Mutants of a nanobody directed at a Parabacteroides RelE/ParE family toxin

A tryptophan on a strand near the N terminus marks this site on the target, a type II toxin-antitoxin system RelE/ParE family toxin from Parabacteroides. The binder, a nanobody, lays its CDR3 along that strand, while CDR1, CDR2 and the framework face the neighbouring helices. All structures, and all verdicts on whether binding rises, falls or holds, come from computation and not from measurement.

Target sequence (possibly one domain of the protein): METLTVRWNNDASDKFIELAQWFETHMGEKAANKFIEGIMHSIELLTTNPQLGFVEPELSGRSKQYRAIIEHKRYKIIYFVENDAIHIADIWNCLQDNSNSKIK

Starting nanobody: QVQLVESGGGLVQAGDSLRLSCAASGLTNGYLFEGWFRQAPGREREFVASIFSSGTIRYGTDSVKGRFAISRDNAKNTMYLQMNSLKPEDTAVYYCAALIPASDGDADLYWGQGTQVTVSS

Residues are numbered sequentially along each chain, without an antibody numbering scheme. Mutations are always in the binder, and each mutant is built on and compared with the best design so far.

The first mutant combines p.Ser50Asp, p.Arg58Gln and p.Asp106Asn. In CDR2, Ser50 grazes target Ile36 and Arg58 forms a salt bridge with target Glu24. In CDR3, Asp106 lies against target Arg7, Trp8 and Asn9 and hydrogen-bonds to the Asn10 backbone. Assuming the binder acquires these mutations, the complex is predicted to be less stable, and they are dropped. Gln58 still touches Glu24 but loses the salt bridge, Asn106 retains only Arg7, and binder Ser54 gains a hydrogen bond to target Gln21. Asp50 puts a charge near the nonpolar Ile36, which may be costly, but no mutation is isolated here.

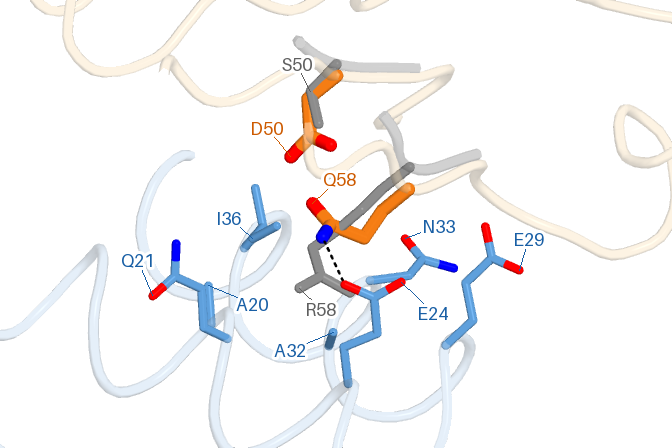
Close-up of p.Arg58Gln and p.Ser50Asp near target Glu24 and Ile36, with old side chains in gray, new ones in orange and target residues in blue. Throughout, dashed lines are the polar contacts of just the one model drawn; the text follows the consensus of the predictions, so the two can differ.

The mutation p.Leu109Thr replaces a CDR3 leucine that pairs its backbone with target Val6 and rests against Val6 and Met40. Against the starting design, predicted binding is stronger, and this becomes the best design so far. Thr109 keeps the backbone pairing, hydrogen-bonds to target Trp8 and meets Ile43, although binder Phe33 loses touch with Met40. Threonine probably suits this spot because it offers a hydroxyl to the tryptophan and a methyl group to the nonpolar surroundings.

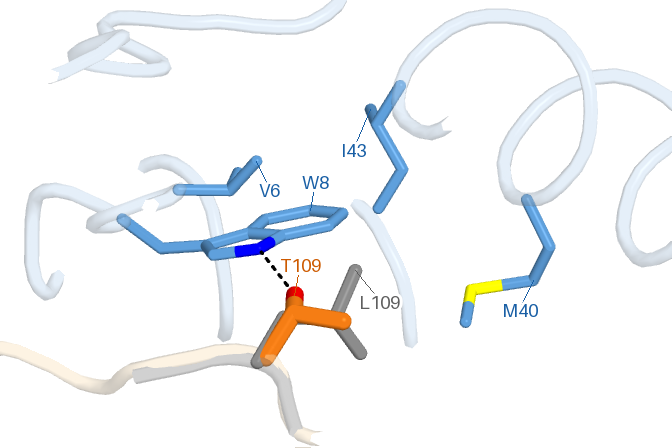
Close-up of p.Leu109Thr with target Val6, Trp8, Met40 and Ile43.

Tyrosines are introduced together by p.Phe33Tyr, p.Phe52Tyr and p.Ala97Tyr. Phe33 in CDR1 contacts target Phe16 and Ile36, Phe52 in CDR2 covers Ile17, Ala20 and Ile36, and Ala97 in CDR3 just reaches Met40. The combination greatly weakens predicted binding and is discarded. Tyr97 settles against Met40, but Tyr33 keeps only Phe16 and Tyr52 only Ile17, so both leave Ile36. Extra bulk and hydroxyl groups may fit this hydrophobic surface poorly.

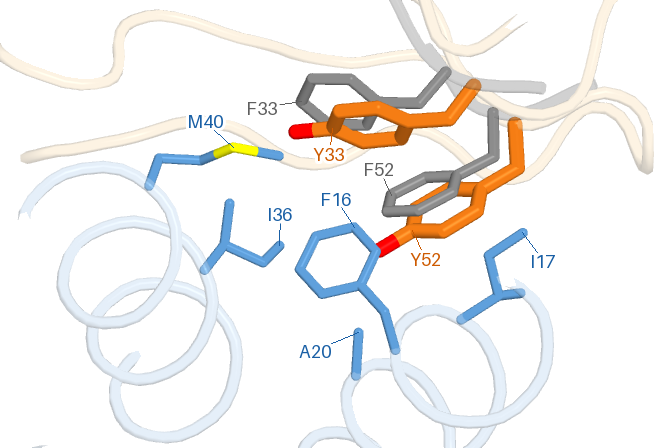
Close-up of p.Phe52Tyr and p.Phe33Tyr with target Phe16, Ile17, Ala20 and Ile36.

Another mutant carries p.Phe33Leu, p.Ser50Met and p.Asp106Thr. Phe33 sits against target Phe16 and Ile36, Ser50 is at the edge of Ile36, and Asp106 contacts Trp8 and the Asn10 backbone. Once these mutations are made, the modelled interaction is severely undermined, and none is kept. The binder cannot be placed reliably on the target, so there are no new contacts to explain the result.

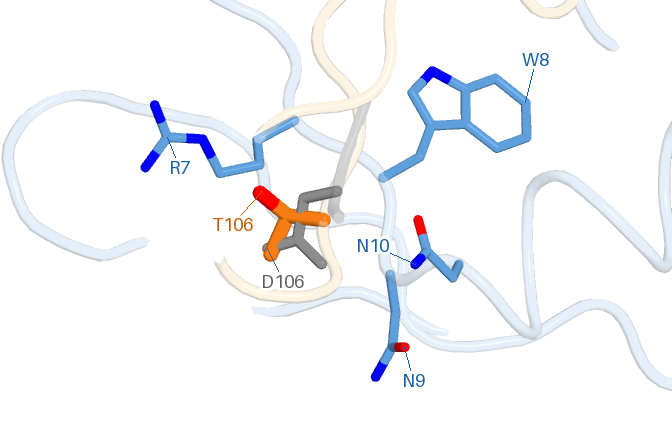
Close-up of p.Asp106Thr with target Arg7, Trp8, Asn9 and Asn10.

The mutations p.Tyr59Val, p.Leu99Ile and p.Asp108Glu are tested together. Tyr59 in CDR2 makes a backbone hydrogen bond to target Asn33. In CDR3, Leu99 touches target Trp8 and Phe16, and Asp108 forms a salt bridge with Arg7. This mutant is predicted to bind more tightly and becomes the best design so far. Val59 and Ile99 keep their predecessors' contacts, Glu108 lies along Arg7 while retaining the salt bridge, and binder Phe33 regains target Met40. Slightly better packing is a plausible cause, though the gain cannot be assigned to any one mutation.

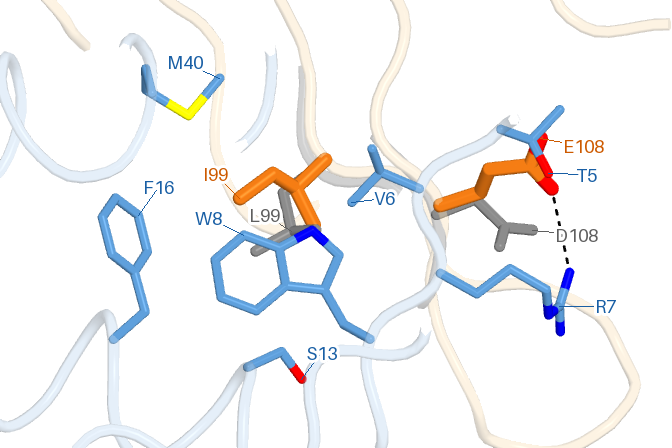
Close-up of p.Leu99Ile and p.Asp108Glu with target Arg7, Trp8 and Phe16.

In CDR3, p.Gly105Ser alters a glycine that only brushes target Asn10. Under this mutation, the computed interaction is essentially unaffected, and the glycine stays. Ser105 and its neighbours gain backbone hydrogen bonds with Asn10. The salt bridge to target Arg7 passes from binder Asp104 to Asp106, which leaves Trp8. The loop appears to trade one set of contacts for another of similar value.

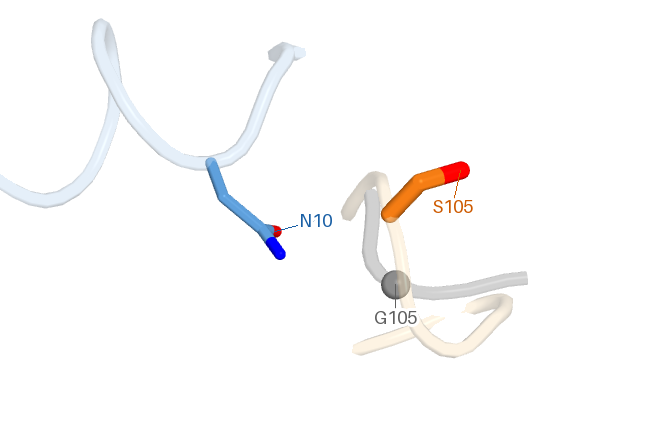
Close-up of p.Gly105Ser with target Asn10.

The mutation p.Phe33Trp enlarges the CDR1 ring that contacts target Phe16, Ile36 and Met40. With tryptophan in place, the complex is expected to be about as stable as before, and Phe33 is retained. Trp33 reaches the same residues, and binder Arg58 adds a contact with Ile36. The patch seems to accept the larger ring without rewarding it.

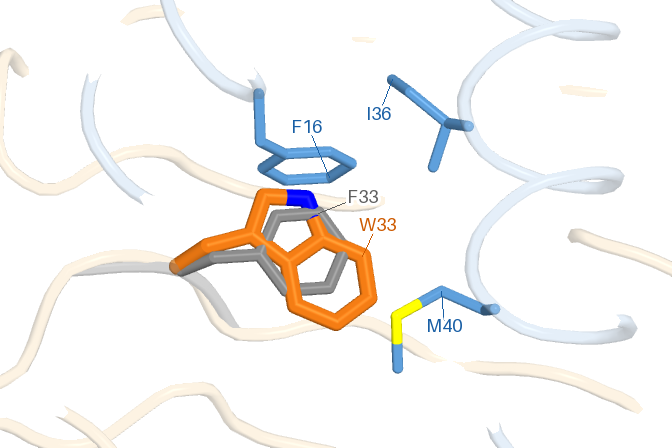
Close-up of p.Phe33Trp with target Phe16, Ile36 and Met40.

With p.Glu108Ile, the binder gives up a glutamate that lies along target Arg7 and pairs with its charge. Relative to the best design so far, predicted binding is equivalent, so Glu108 stays. Ile108 still rests against Arg7, and binder Asp106 takes up a salt bridge with it. Nearby acids can apparently stand in for one another.

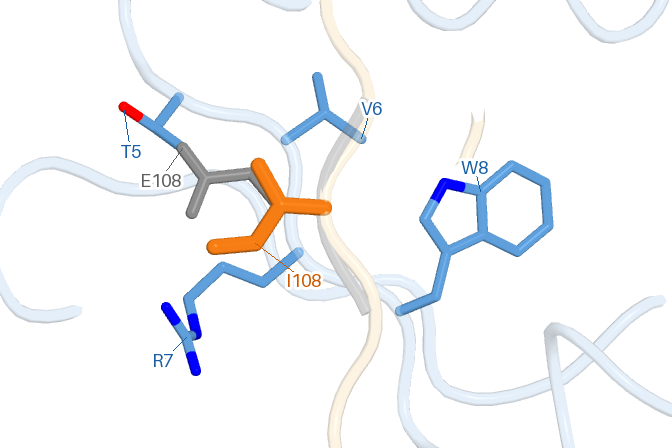
Close-up of p.Glu108Ile with target Thr5, Val6, Arg7 and Trp8.

The next mutant combines p.Leu32Lys, p.Val59Tyr and p.Asp106Glu. Leu32 in CDR1 skims target Ser13 and Ile17, Val59 bonds through its backbone to Asn33, and Asp106 touches Trp8. The set leaves predicted binding about unchanged and is not adopted. Lys32 hydrogen-bonds to target Asn10 and Ser13 and forms a salt bridge with Asp14. Tyr59 keeps the backbone bond, and Glu106 pairs with Arg7 while still touching Trp8. Binder Asp62, however, loses its salt bridge with target Lys30. The new polar contacts may do little more than repay the cost of displacing water.

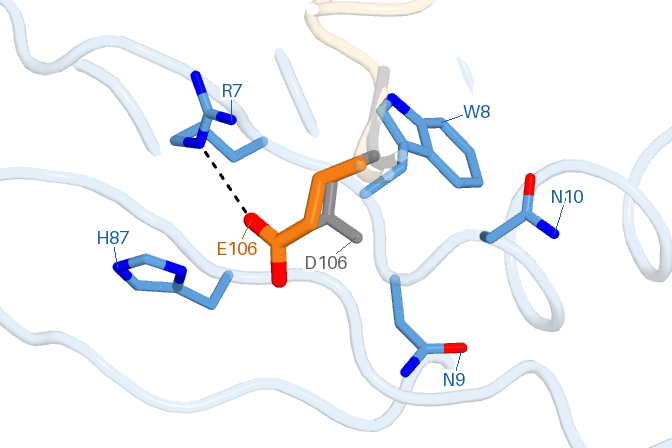
Close-up of p.Asp106Glu with target Arg7, Trp8, Asn9 and Asn10.

The mutations p.Ser50Asp, p.Ala102Val and p.Thr109Ile come next. Ser50 and Ala102 make marginal contact with target Ile36 and Arg7, respectively, while Thr109 engages Val6, Trp8 and Ile43. Once they are made, the interaction is predicted to be far weaker, and the mutant is discarded. No trustworthy model of the complex emerges. Loss of the Thr109 hydroxyl and a charge beside Ile36 are both possible causes, and both mutants containing Asp50 fare poorly, but neither effect is tested alone.

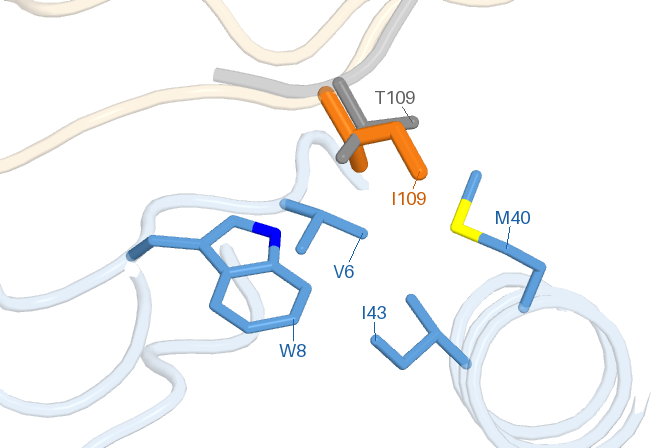
Close-up of p.Thr109Ile with target Val6, Trp8, Met40 and Ile43.

The mutation p.Arg58Gln is now made on its own. Here Arg58 hydrogen-bonds to target Gln21 and forms a salt bridge with Glu24. The mutant and the best design so far are predicted to bind about equally, and Arg58 stays. Gln58 hydrogen-bonds to Glu24 and touches Ile36, with small gains and losses elsewhere. A neutral hydrogen bond seems sufficient, which suggests that the first mutant suffered from its other mutations, although its background differed.

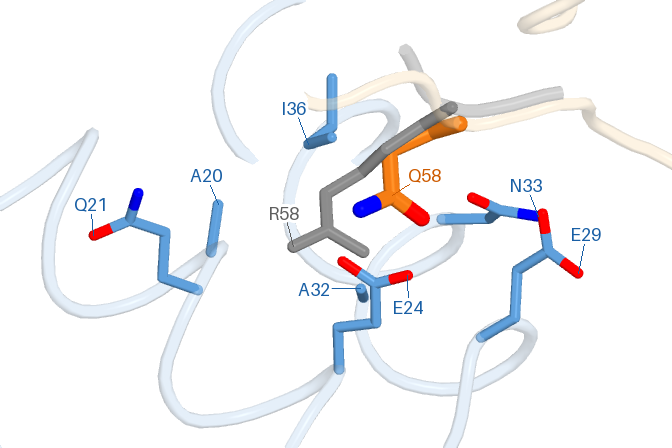
Close-up of p.Arg58Gln with target Gln21, Glu24 and Ile36.

In CDR1, p.Phe33Ile removes the ring spanning target Phe16, Ile36 and Met40. Under this mutation, the modelled interaction is disfavoured, and Phe33 is kept. Ile33 touches Phe16 and Ile17 but reaches neither Ile36 nor Met40. Binder Thr109 also loses target Ile43, and binder Trp111 loses Met40. The shorter, branched side chain probably cannot bridge the helices as phenylalanine and tryptophan do.

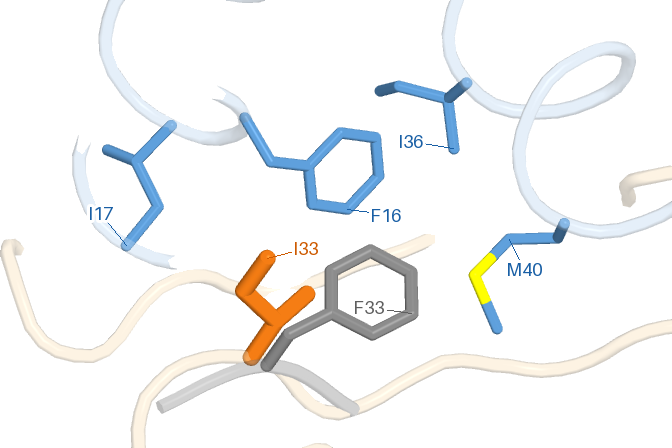
Close-up of p.Phe33Ile with target Phe16, Ile17, Ile36 and Met40.

The mutation p.Ala102Glu places an acid at a CDR3 position on the fringe of target Arg7. If the binder acquires it, the complex is predicted to be about as stable as before, and it is not carried forward. Glu102 remains peripheral and forms no salt bridge, so an opposite charge that is merely nearby seems to add little.

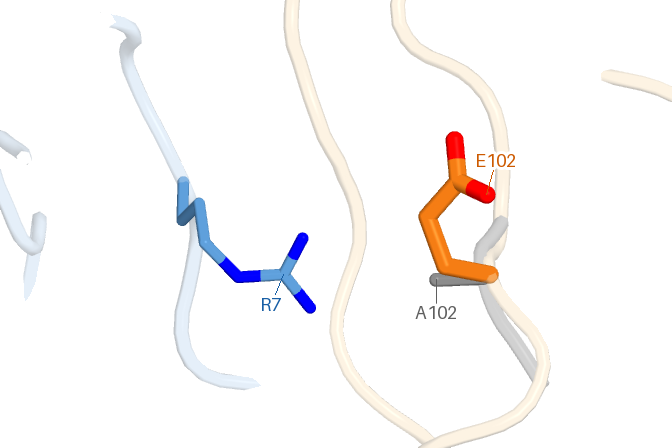
Close-up of p.Ala102Glu with target Arg7.

The mutation p.Ala107Phe changes a CDR3 alanine whose backbone pairs with that of target Trp8. Compared with the best design so far, computed binding is equivalent, and Ala107 stays. Phe107 preserves the pairing and leans on target Trp8 and Ser13, while binder Leu32 and Asp106 also gain contacts. These additions bring no evident benefit, perhaps because the backbone does the main work here.

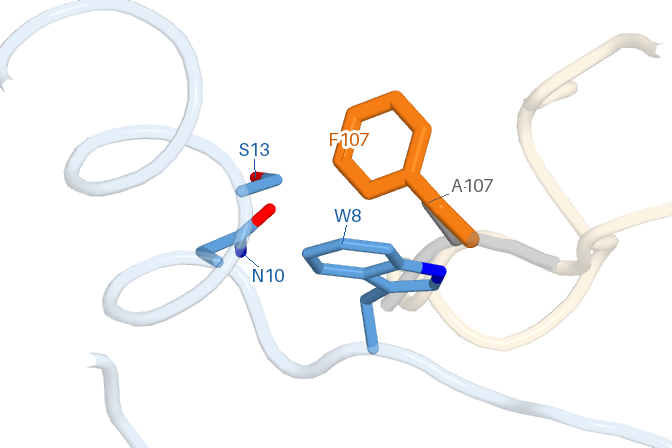
Close-up of p.Ala107Phe with target Trp8, Asn10 and Ser13.

In CDR2, p.Val59Ile lengthens a residue that hydrogen-bonds through its backbone to target Asn33. It leaves predicted binding essentially unchanged, and Val59 is retained. Ile59 makes the same bond, as tyrosine does, so the side chain probably matters little.

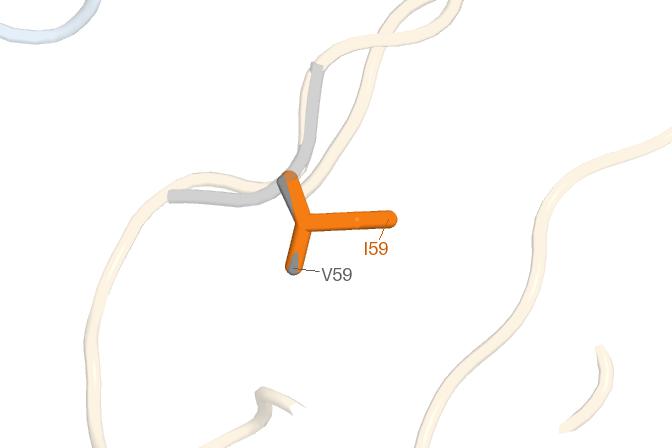
Close-up of p.Val59Ile, with no target residue near enough to be drawn.

The mutation p.Phe52Val shrinks a CDR2 residue that now lies against target Phe16, Ile17 and Ile36. Once it is made, the predicted interaction is strengthened, and this becomes the best design so far. Val52 only grazes Ile17. Binder Arg58 gains contact with target Ala20 and lies less closely along Glu24, and binder Phe33 loses Met40. The contacts do not explain the gain, though removing the ring may relieve crowding against the helices.

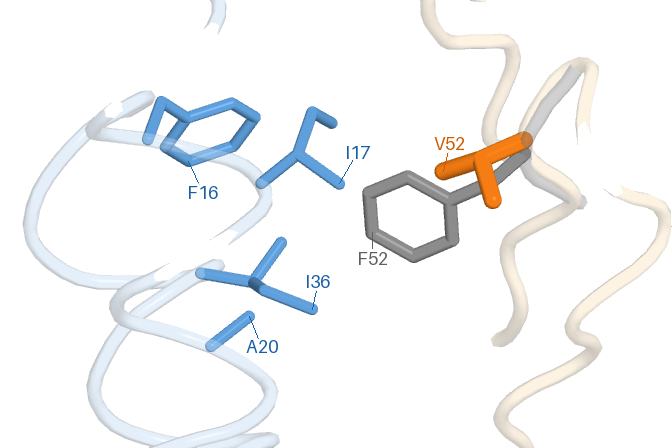
Close-up of p.Phe52Val with target Phe16, Ile17, Ala20 and Ile36.

The mutations p.Ile99Tyr, p.Asp104Asn and p.Asp106Ser all fall in CDR3. Ile99 contacts target Trp8 and Phe16, Asp104 forms a salt bridge with Arg7, and Asp106 touches Trp8. This mutant is predicted to bind far more weakly than the best design so far and is dropped. Its position on the target is too uncertain for contacts to be read. Tyrosine may crowd the target's aromatic rings, or the loop may miss its acids near Arg7, and the mutant cannot separate these effects.

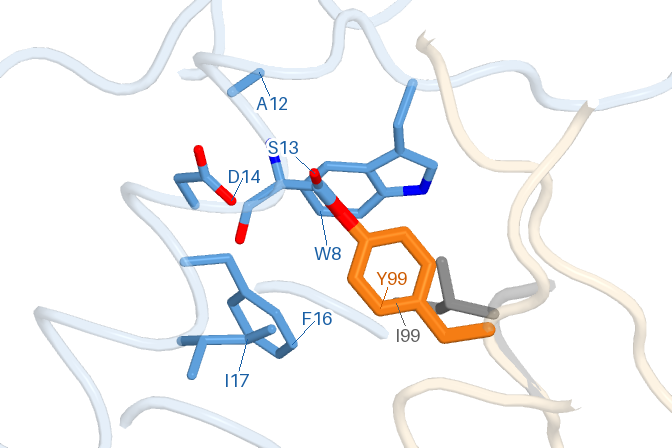
Close-up of p.Ile99Tyr with target Trp8, Ser13, Phe16 and Ile17.

The best design overall carries p.Phe52Val, p.Tyr59Val, p.Leu99Ile, p.Asp108Glu and p.Leu109Thr. It is predicted to bind far better than the starting nanobody, and its interface is modelled with confidence.

Final nanobody: QVQLVESGGGLVQAGDSLRLSCAASGLTNGYLFEGWFRQAPGREREFVASIVSSGTIRVGTDSVKGRFAISRDNAKNTMYLQMNSLKPEDTAVYYCAAIIPASDGDAETYWGQGTQVTVSS

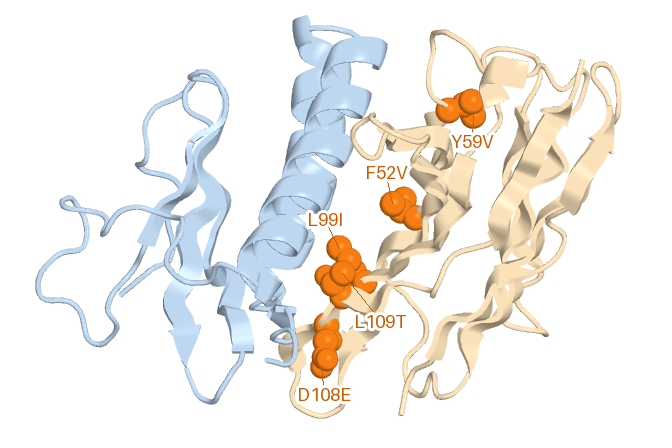
The whole final complex, with the target in pale blue, the binder in pale orange and side chains that differ from the start as orange spheres.

Against this target, the predictions favour a CDR3 whose backbone pairs with Val6 and Trp8 through binder positions 109 and 107. Threonine at 109 adds a hydrogen bond to Trp8, and an aliphatic residue at 99 fits against Trp8 and Phe16. Acids at 104, 106 and 108 surround target Arg7. The charge at 108 is dispensable, whereas every mutant lacking an acid at 106 fares worse, though always alongside other mutations.

On the helices, the predictions favour phenylalanine or tryptophan at binder position 33, spanning target Phe16 and Ile36, and valine over phenylalanine at 52. Binder Phe37, Phe47 and Trp111, never varied, cover the helix from target Asn33 to Glu44. Arginine or glutamine serves at 58 opposite target Glu24, and the side chain at 59 is permissive. The clearest change to avoid is isoleucine at 33. Aspartate or methionine at 50, leucine at 33, isoleucine at 109 and tyrosine at 33, 52, 97 or 99 are suspect only as parts of unfavourable combinations. Additional contacts around positions 32, 105 and 107 bring no predicted gain.